# Side-chain replacements in a minibinder against a Bacillota N-acetyltransferase domain protein

The target was an N-acetyltransferase domain-containing protein from Bacillota, possibly just one domain of it: MAETIVPITFDKMEQCIELYINVFNSEPWNETWTYQTAKERLTDLLQTPKFLGFLLYENGNLIGFIAGNSKKTYKGLTFYLAELCVNNQIQGKGYGSKLLLCLEDELKKRDIQSLYLLTANGGLAEAFYLKNGYSKNDNRIVMKKILF

The starting design was a 93-residue minibinder: SDIERADELIEKLAKGETESDEEADTLARIMKKYKDPELFINMFRRRFAKEGIKLIKGSIRFPPEYVLITLDVILPSGEPMNVYQFMDPLPDN

The predicted pose of the binder on its target:
């Protein structure tokens, strides 16, 4: 079986929107994305400065995508991994890990030394990233204030 | 021969043609048998050149689960592109 990973382009956005809704509105995430809100989210992401993202195809079918953007810091560039979306009807084939490998390899070529993401604590997503060599950053926390 | 068959399959990839699962498995098995990345990268370079595509850098790695081909190219438009190709073995029947 052959899988091909290529850069995200605007002409593939409709496929990404459809996949995003199907994946994240299903278990285990059970979110409530509509076409309009998913389109807005993914369009904003694609239009973010220093965007980088990849599509995974198998037999001409979009299976998943990974996307984020580089950020300048005082120590150089880091990468924020904003979305990793993989068709949840096809499991056990390492699609998420292949998307991570491709992204990480490309970031290394661009001299981007690190990347980070936000994910649910203690769940399957955290376990997936730990298995792929990621670690928790105990020196940082996320702070929230509800304004209404 | 294996080498002639690999060259034919690499030509299809360079032209952007879709390979069957059996063709991808065949190419993967040949690459694993010879374990000579430079041989196959030179085939890619030659076949891409006929399509107006310049191969800047290529690699072939052999993790246990698949063959991984990484190709950094310049398209005829002058635009750079990076492609990752994973070739998994077919499951046994």
């Amino acid at each position: 079986m052959a899988e091909t990973i290529v850069p995200i382009t605007f002409d593939k956005m409709e496929q990404c929107i459809e996949l995003y809704i199907n994946v994240f509105n299903s278990e285990p995430w059970n979110e409530t994305w509509t076409y309009q809100t998913a389109k807005e989210r993914l369009t904003d992401l694609l239009q973010t400065p220093k965007f980088l993202g990849f599509l995974l195809y198998e037999n001409g079918n979009l299976i998943g995508f990974i996307a984020g953007n580089s950020k300048k810091t005082y120590k150089g560039l880091t990468f924020y991994l904003a979305e990793l979306c993989v068709n949840n009807q096809i499991q056990g084939k390492g699609y998420g890990s292949k998307l991570l490998l491709c992204l990480e390899d490309e970031l290394k070529k661009r001299d981007i030394q690190s990347l980070y993401l936000l994910t649910a604590n203690g769940g399957l997503a955290e376990a997936f990233y730990l298995k792929n060599g990621y670690s928790k950053n105990d020196n940082r926390i996320v702070m929230k204030k509800i304004l209404f | 021969s294996d080498i002639e068959r690999a060259d034919e399959l690499i030509e299809k990839l360079a032209k952007g043609e879709t390979e069957s699962d059996e063709e991808a498995d065949t190419l993967a098995r040949i690459m694993k048998k010879y374990k000579d990345p430079e041989l196959f990268i030179n085939m890619f370079r030659r076949r891409f050149a006929k399509e107006g595509i310049k191969l800047i850098k290529g690699s072939i790695r052999f993790p246990p689960e698949y063959v991984l081909i990484t190709l950094d190219v310049i398209l005829p438009s002058g635009e750079p592109m990076n492609v990752y190709q994973f070739m998994d073995p077919l499951p046994d029947n």

The site combined the target's N-terminal strand with a neighbouring helical face running from Lys98 to Lys109. The binder's third strand paired with the target strand, with backbone hydrogen bonds joining binder Tyr84, Phe86 and Asp88 to target Ile5, Glu3 and Met1, respectively. The side chains of those three binder residues also reached the target helix.

All structures and changes in binding described here were computed, and none was measured in the lab. Each design was made from the best design so far and compared with it.

## 1. Tyrosine 66 to isoleucine, aspartate 88 to glutamate

Changing tyrosine 66 to isoleucine and aspartate 88 to glutamate was predicted to be deleterious, so the starting design stayed. Both original residues had engaged target Lys98, Tyr66 by packing against it from a loop and Asp88 through a salt bridge. The new complex could not be modelled reliably. Losing the ring or lengthening the acid may have disturbed the fit around the lysine, but the two effects could not be separated.

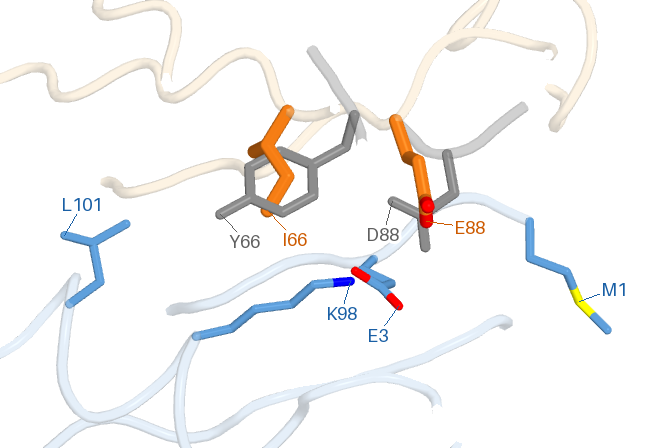
Tyrosine 66 to isoleucine and aspartate 88 to glutamate, with old side chains in gray, new ones in orange and target Met1, Glu3, Lys98 and Leu101 in blue. In every panel, a dashed line is a polar contact in that particular model; the description keeps to bonds found in a majority of the models.

## 2. Threonine 18 to tyrosine

The loop replacement threonine 18 to tyrosine was predicted to be beneficial and was carried forward. Thr18 had made no consistent contact, whereas Tyr18 lay against target Asn59, presumably because its longer side chain could span the gap. Elsewhere, binder Gln85 gained a hydrogen bond to the backbone of target Glu3 and packing against Thr4, and binder Phe86 reached target Cys102.

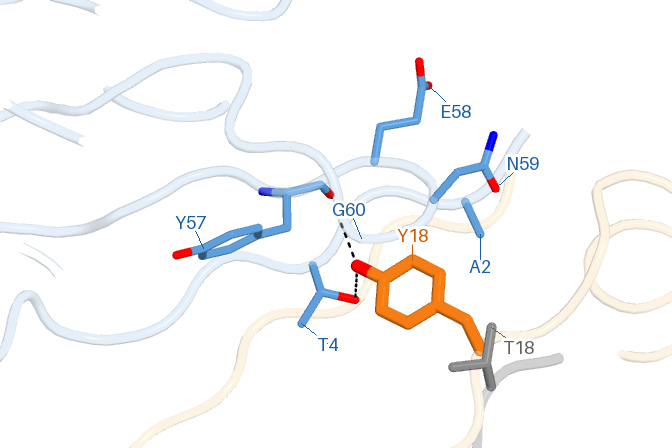
Threonine 18 to tyrosine, with target Tyr57, Glu58, Asn59 and Gly60.

## 3. Asparagine 82 to proline, glutamine 85 to isoleucine

Together, asparagine 82 to proline and glutamine 85 to isoleucine were predicted to be strongly beneficial, and both were kept. On the binder's third strand, Asn82 had hydrogen bonded to target Glu106, while Pro82 instead nestled against target Pro7 and Phe54. Ile85 gave up the glutamine's hydrogen bonds to target Glu3 and Thr4 and only grazed those residues. Binder Asp88 also stopped packing against target Met1.

Proline's compact ring suits a nonpolar patch, making the new packing a plausible source of the gain. However, isoleucine favors strand geometry and could have helped without much contact.

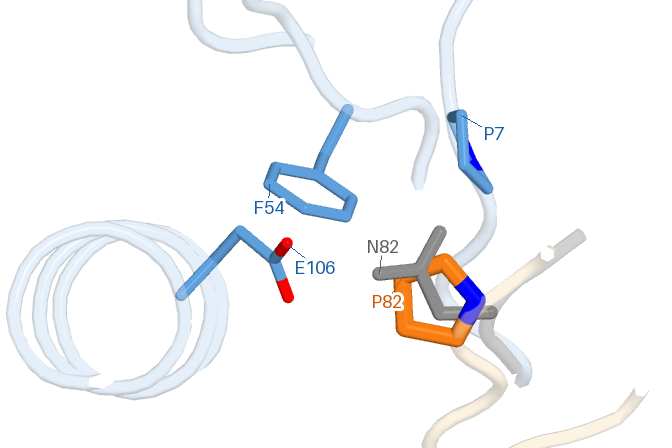
Asparagine 82 to proline, with target Pro7, Phe54 and Glu106.

## 4. Proline 82 to tryptophan, aspartate 88 to proline

This design changed proline 82 to tryptophan and aspartate 88 to proline. It was predicted to be strongly deleterious and was dropped. No dependable bound arrangement emerged, so the reasons were uncertain. Tryptophan may have been too bulky beside target Pro7 and Phe54. Proline lacks a backbone amide hydrogen and a charge, so at position 88 it could have disrupted pairing with target Met1 as well as removing the salt bridge to Lys98.

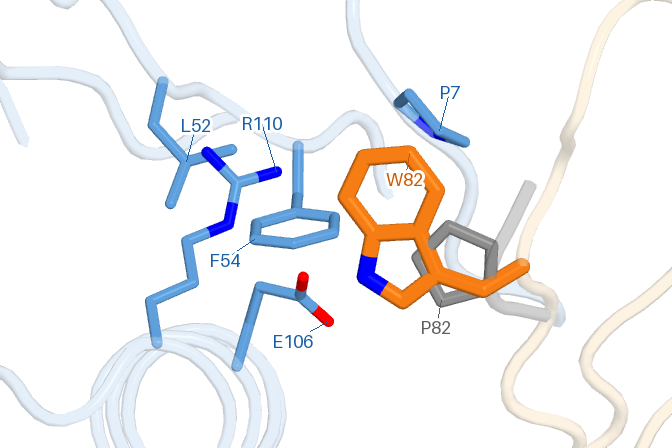
Proline 82 to tryptophan, with target Pro7, Leu52, Phe54, Glu106 and Arg110.

## 5. Tyrosine 66 to tryptophan

On its own, tyrosine 66 to tryptophan was predicted to be deleterious, and tyrosine was retained. Either ring rested against target Lys98, so the contacts did not explain the difference. The larger indole may have fitted less comfortably in this binder loop.

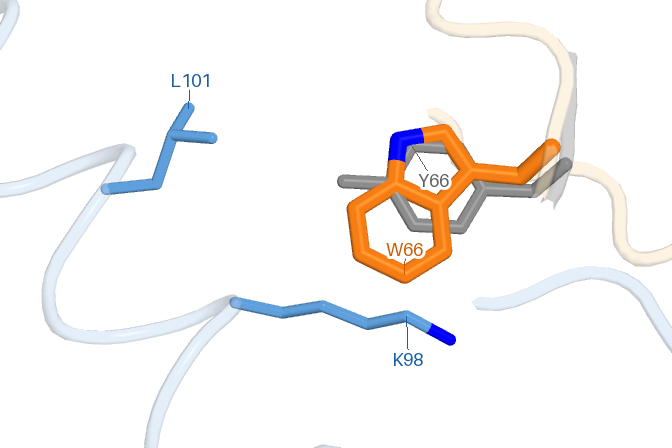
Tyrosine 66 to tryptophan, with target Lys98 and Leu101.

## 6. Proline 37 to serine, tyrosine 84 to phenylalanine

The prediction for proline 37 to serine with tyrosine 84 to phenylalanine was neutral, leaving design 3 as the best design so far. Position 37, in the binder's third helix, had no lasting target contact either way. Phe84 kept the backbone bond to target Ile5 and the packing against Cys102 and Asp105, but lost the hydrogen bond to Asp105. Its added packing against target Ile5 and Phe54 may have compensated, as may a new salt bridge between binder Arg61 and target Asp105.

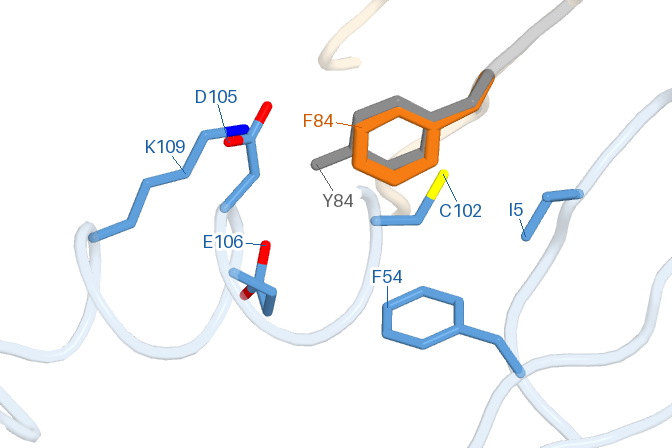
Tyrosine 84 to phenylalanine, with target Ile5, Phe54, Cys102 and Asp105.

## 7. Valine 83 to isoleucine, phenylalanine 86 to glutamine

A strongly deleterious effect was predicted for valine 83 to isoleucine with phenylalanine 86 to glutamine, and neither was kept. Val83 had touched target Val6, while Phe86 had bridged the target's strand (Glu3, Ile5) and helix (Lys98, Cys102). The altered binder could not be placed with confidence. Exchanging that central ring for a polar amide seemed the likelier cause, although crowding from the larger Ile83 could not be excluded.

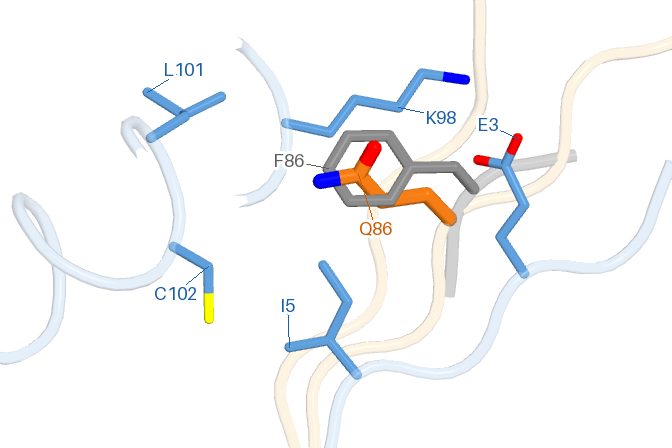
Phenylalanine 86 to glutamine, with target Glu3, Ile5, Lys98, Leu101 and Cys102.

## 8. Valine 83 to threonine, tyrosine 84 to phenylalanine

Combining valine 83 to threonine with tyrosine 84 to phenylalanine was predicted to be neutral, so design 3 stood. Threonine has much the same shape as valine and still lay against target Val6. Phe84 again traded the hydrogen bond to target Asp105 for packing against Ile5 and Phe54, and binder Pro82 gained contact with target Glu106. Taken with design 6, this suggested that the hydroxyl of Tyr84 was dispensable.

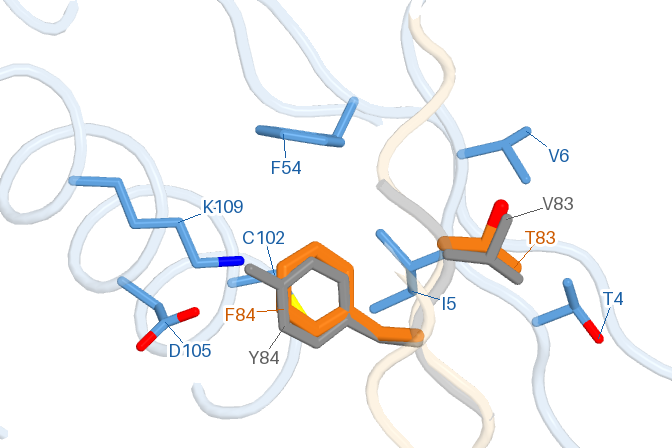
Valine 83 to threonine and tyrosine 84 to phenylalanine, with target Ile5, Val6, Phe54, Cys102 and Asp105.

## 9. Proline 82 to valine, aspartate 88 to arginine

The replacements proline 82 to valine and aspartate 88 to arginine were predicted to be strongly deleterious and were discarded. Val82 still met target Pro7 and Phe54. Arg88 kept the backbone bond to target Met1 but reversed the charge pattern. Aspartate had paired with target Lys98 while sitting near the acidic Glu3 and Glu58, whereas arginine paired with Glu3 and brought its positive charge close to Lys98. Either charge therefore had an unfavorable neighbour, though the valine may also have contributed to the loss.

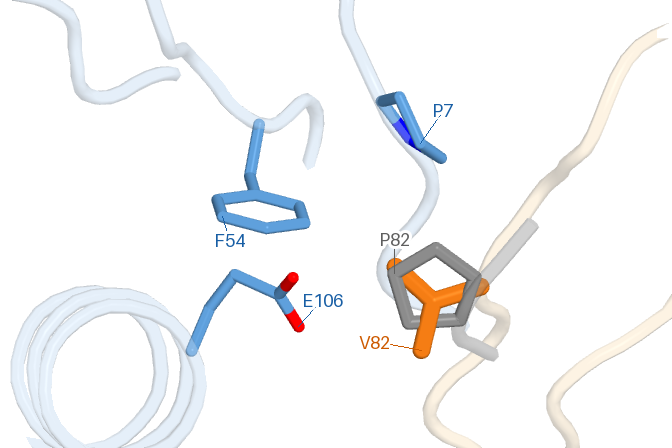
Proline 82 to valine, with target Pro7, Phe54 and Glu106.

## 10. Proline 82 to isoleucine

The single replacement proline 82 to isoleucine was predicted to be deleterious, and proline stayed. Both residues contacted target Pro7 and Phe54, so no lost partner accounted for the result. Nonpolar character alone was apparently insufficient, and proline's ring shape or its restraint of the backbone may have mattered.

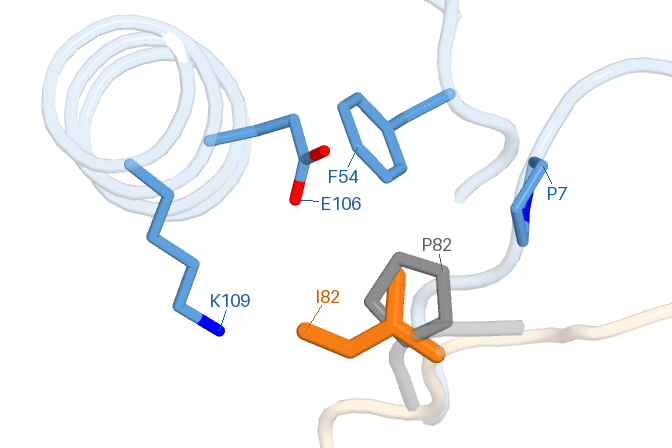
Proline 82 to isoleucine, with target Pro7, Phe54, Glu106 and Lys109.

## 11. Alanine 24 to phenylalanine, aspartate 88 to asparagine

Changing alanine 24 to phenylalanine and aspartate 88 to asparagine was predicted to be beneficial, making this the best design so far. In the binder's second helix, Ala24 had touched target Met1 and Ala2, while Phe24 packed against Ala2 alone. Asn88 kept the strand pairing with target Met1, added another hydrogen bond to that residue's backbone, and hydrogen bonded to both Glu3 and Lys98.

A neutral amide can donate to an acid and accept from a lysine without repelling either, which may have outweighed the lost salt bridge. Its share of the gain could not be separated from that of Phe24. Meanwhile, binder Asp72 came near the like-charged target Glu106, and binder Tyr18 lost a contact with target Gly60.

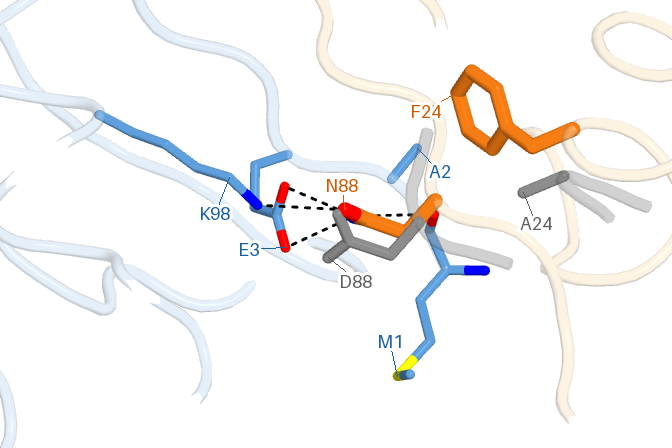
Alanine 24 to phenylalanine and aspartate 88 to asparagine, with target Met1, Ala2, Glu3 and Lys98.

## 12. Leucine 68 to glutamine, leucine 90 to methionine

For leucine 68 to glutamine with leucine 90 to methionine, the prediction was strongly deleterious, so design 11 remained. Position 68, on the binder's second strand, only brushed target Leu101 before and after. Loop position 90 lost a marginal contact with target Met1. Binder Asp25 gained a hydrogen bond to the backbone of target Met1, and binder Tyr84 gained packing against target Ile5. These shifts did not explain so large a loss, though a polar residue at 68 might have unsettled the binder's own packing.

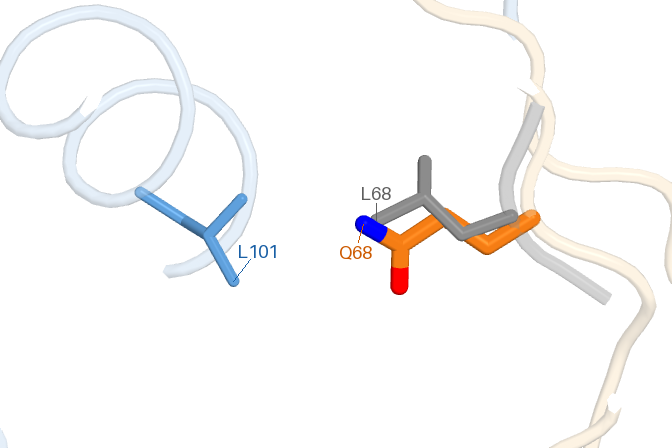
Leucine 68 to glutamine, with target Leu101.

## 13. Aspartate 21 to methionine, tyrosine 84 to arginine

Pairing aspartate 21 to methionine with tyrosine 84 to arginine was predicted to be strongly deleterious, and both were rejected. Asp21, in the binder's second helix, had rested against target Met1, and Tyr84 had covered target Cys102 and Asp105. The new model was too uncertain to assign contacts. A flexible, charged arginine may have been a poor substitute for the ring, but the methionine could also have been responsible.

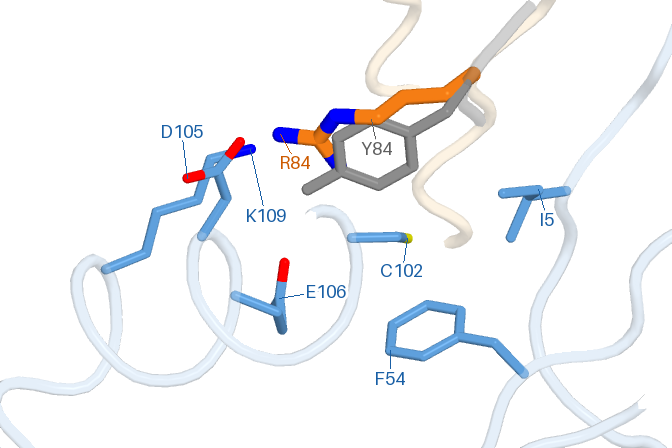
Tyrosine 84 to arginine, with target Ile5, Phe54, Cys102, Asp105 and Lys109.

## 14. Proline 82 to valine

Made alone this time, proline 82 to valine was predicted to be deleterious and was not kept. Pro82 had contacted target Pro7, Phe54 and Glu106, and valine lost the contact with Pro7. As with isoleucine, a branched side chain seemed unable to reproduce proline's fit. The larger loss in design 9 hinted that Arg88 had carried its own cost, although the two designs had different parents.

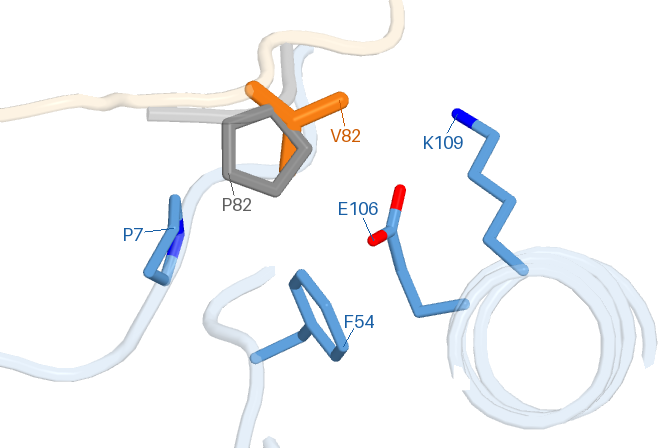
Proline 82 to valine, with target Pro7, Phe54, Glu106 and Lys109.

## 15. Methionine 81 to phenylalanine, tyrosine 84 to asparagine

A deleterious effect was predicted for methionine 81 to phenylalanine with tyrosine 84 to asparagine, so neither was adopted. On the third strand, Phe81 met target Val6 and Pro7 just as methionine had. Asn84 kept the backbone bond to target Ile5 and the contact with Cys102, but no longer reached Asp105. Binder Phe86 lost packing against target Glu3 and gained it against Leu101, while binder Asp25 gained a hydrogen bond to the target Met1 backbone. The missing ring at 84 was a plausible cause, though it was not tested alone.

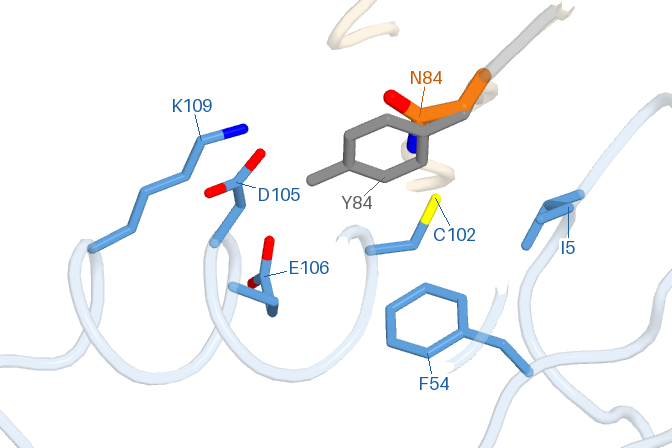
Tyrosine 84 to asparagine, with target Ile5, Phe54, Cys102 and Asp105.

## The final design and what the predictions favored

Design 11 was the best overall, and its replacements were together predicted to be strongly beneficial relative to the start. It carried the new residues Tyr18, Phe24, Pro82, Ile85 and Asn88.

Final sequence: SDIERADELIEKLAKGEYESDEEFDTLARIMKKYKDPELFINMFRRRFAKEGIKLIKGSIRFPPEYVLITLDVILPSGEPMPVYIFMNPLPDN

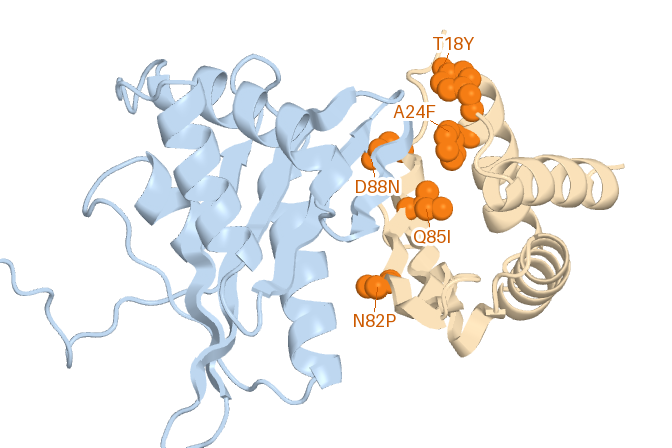
The whole final complex, with the target in pale blue, the binder in pale orange and side chains that differ from the start as orange spheres.

The predictions favored a binder strand paired with the target's N-terminal strand, with aromatic rings at binder positions 84 and 86 reaching the helix around target Cys102. Tyrosine or phenylalanine served at 84. Proline was preferred at 82, against target Pro7 and Phe54, and a neutral amide at 88 appeared to suit the opposite charges of target Glu3 and Lys98. Around this core, tyrosine was favored over threonine at binder position 18 and over tryptophan at 66, while 83 tolerated threonine. Phe24, Ile85 and Asn88 each arrived with another replacement, so their individual value remained uncertain.

The predictions argued against branched replacements for Pro82. With less certainty, because the evidence came from paired replacements, they also argued against tryptophan at 82, glutamine at 68, nonaromatic polar or charged side chains at 84 and 86, and proline or long charged side chains at 88.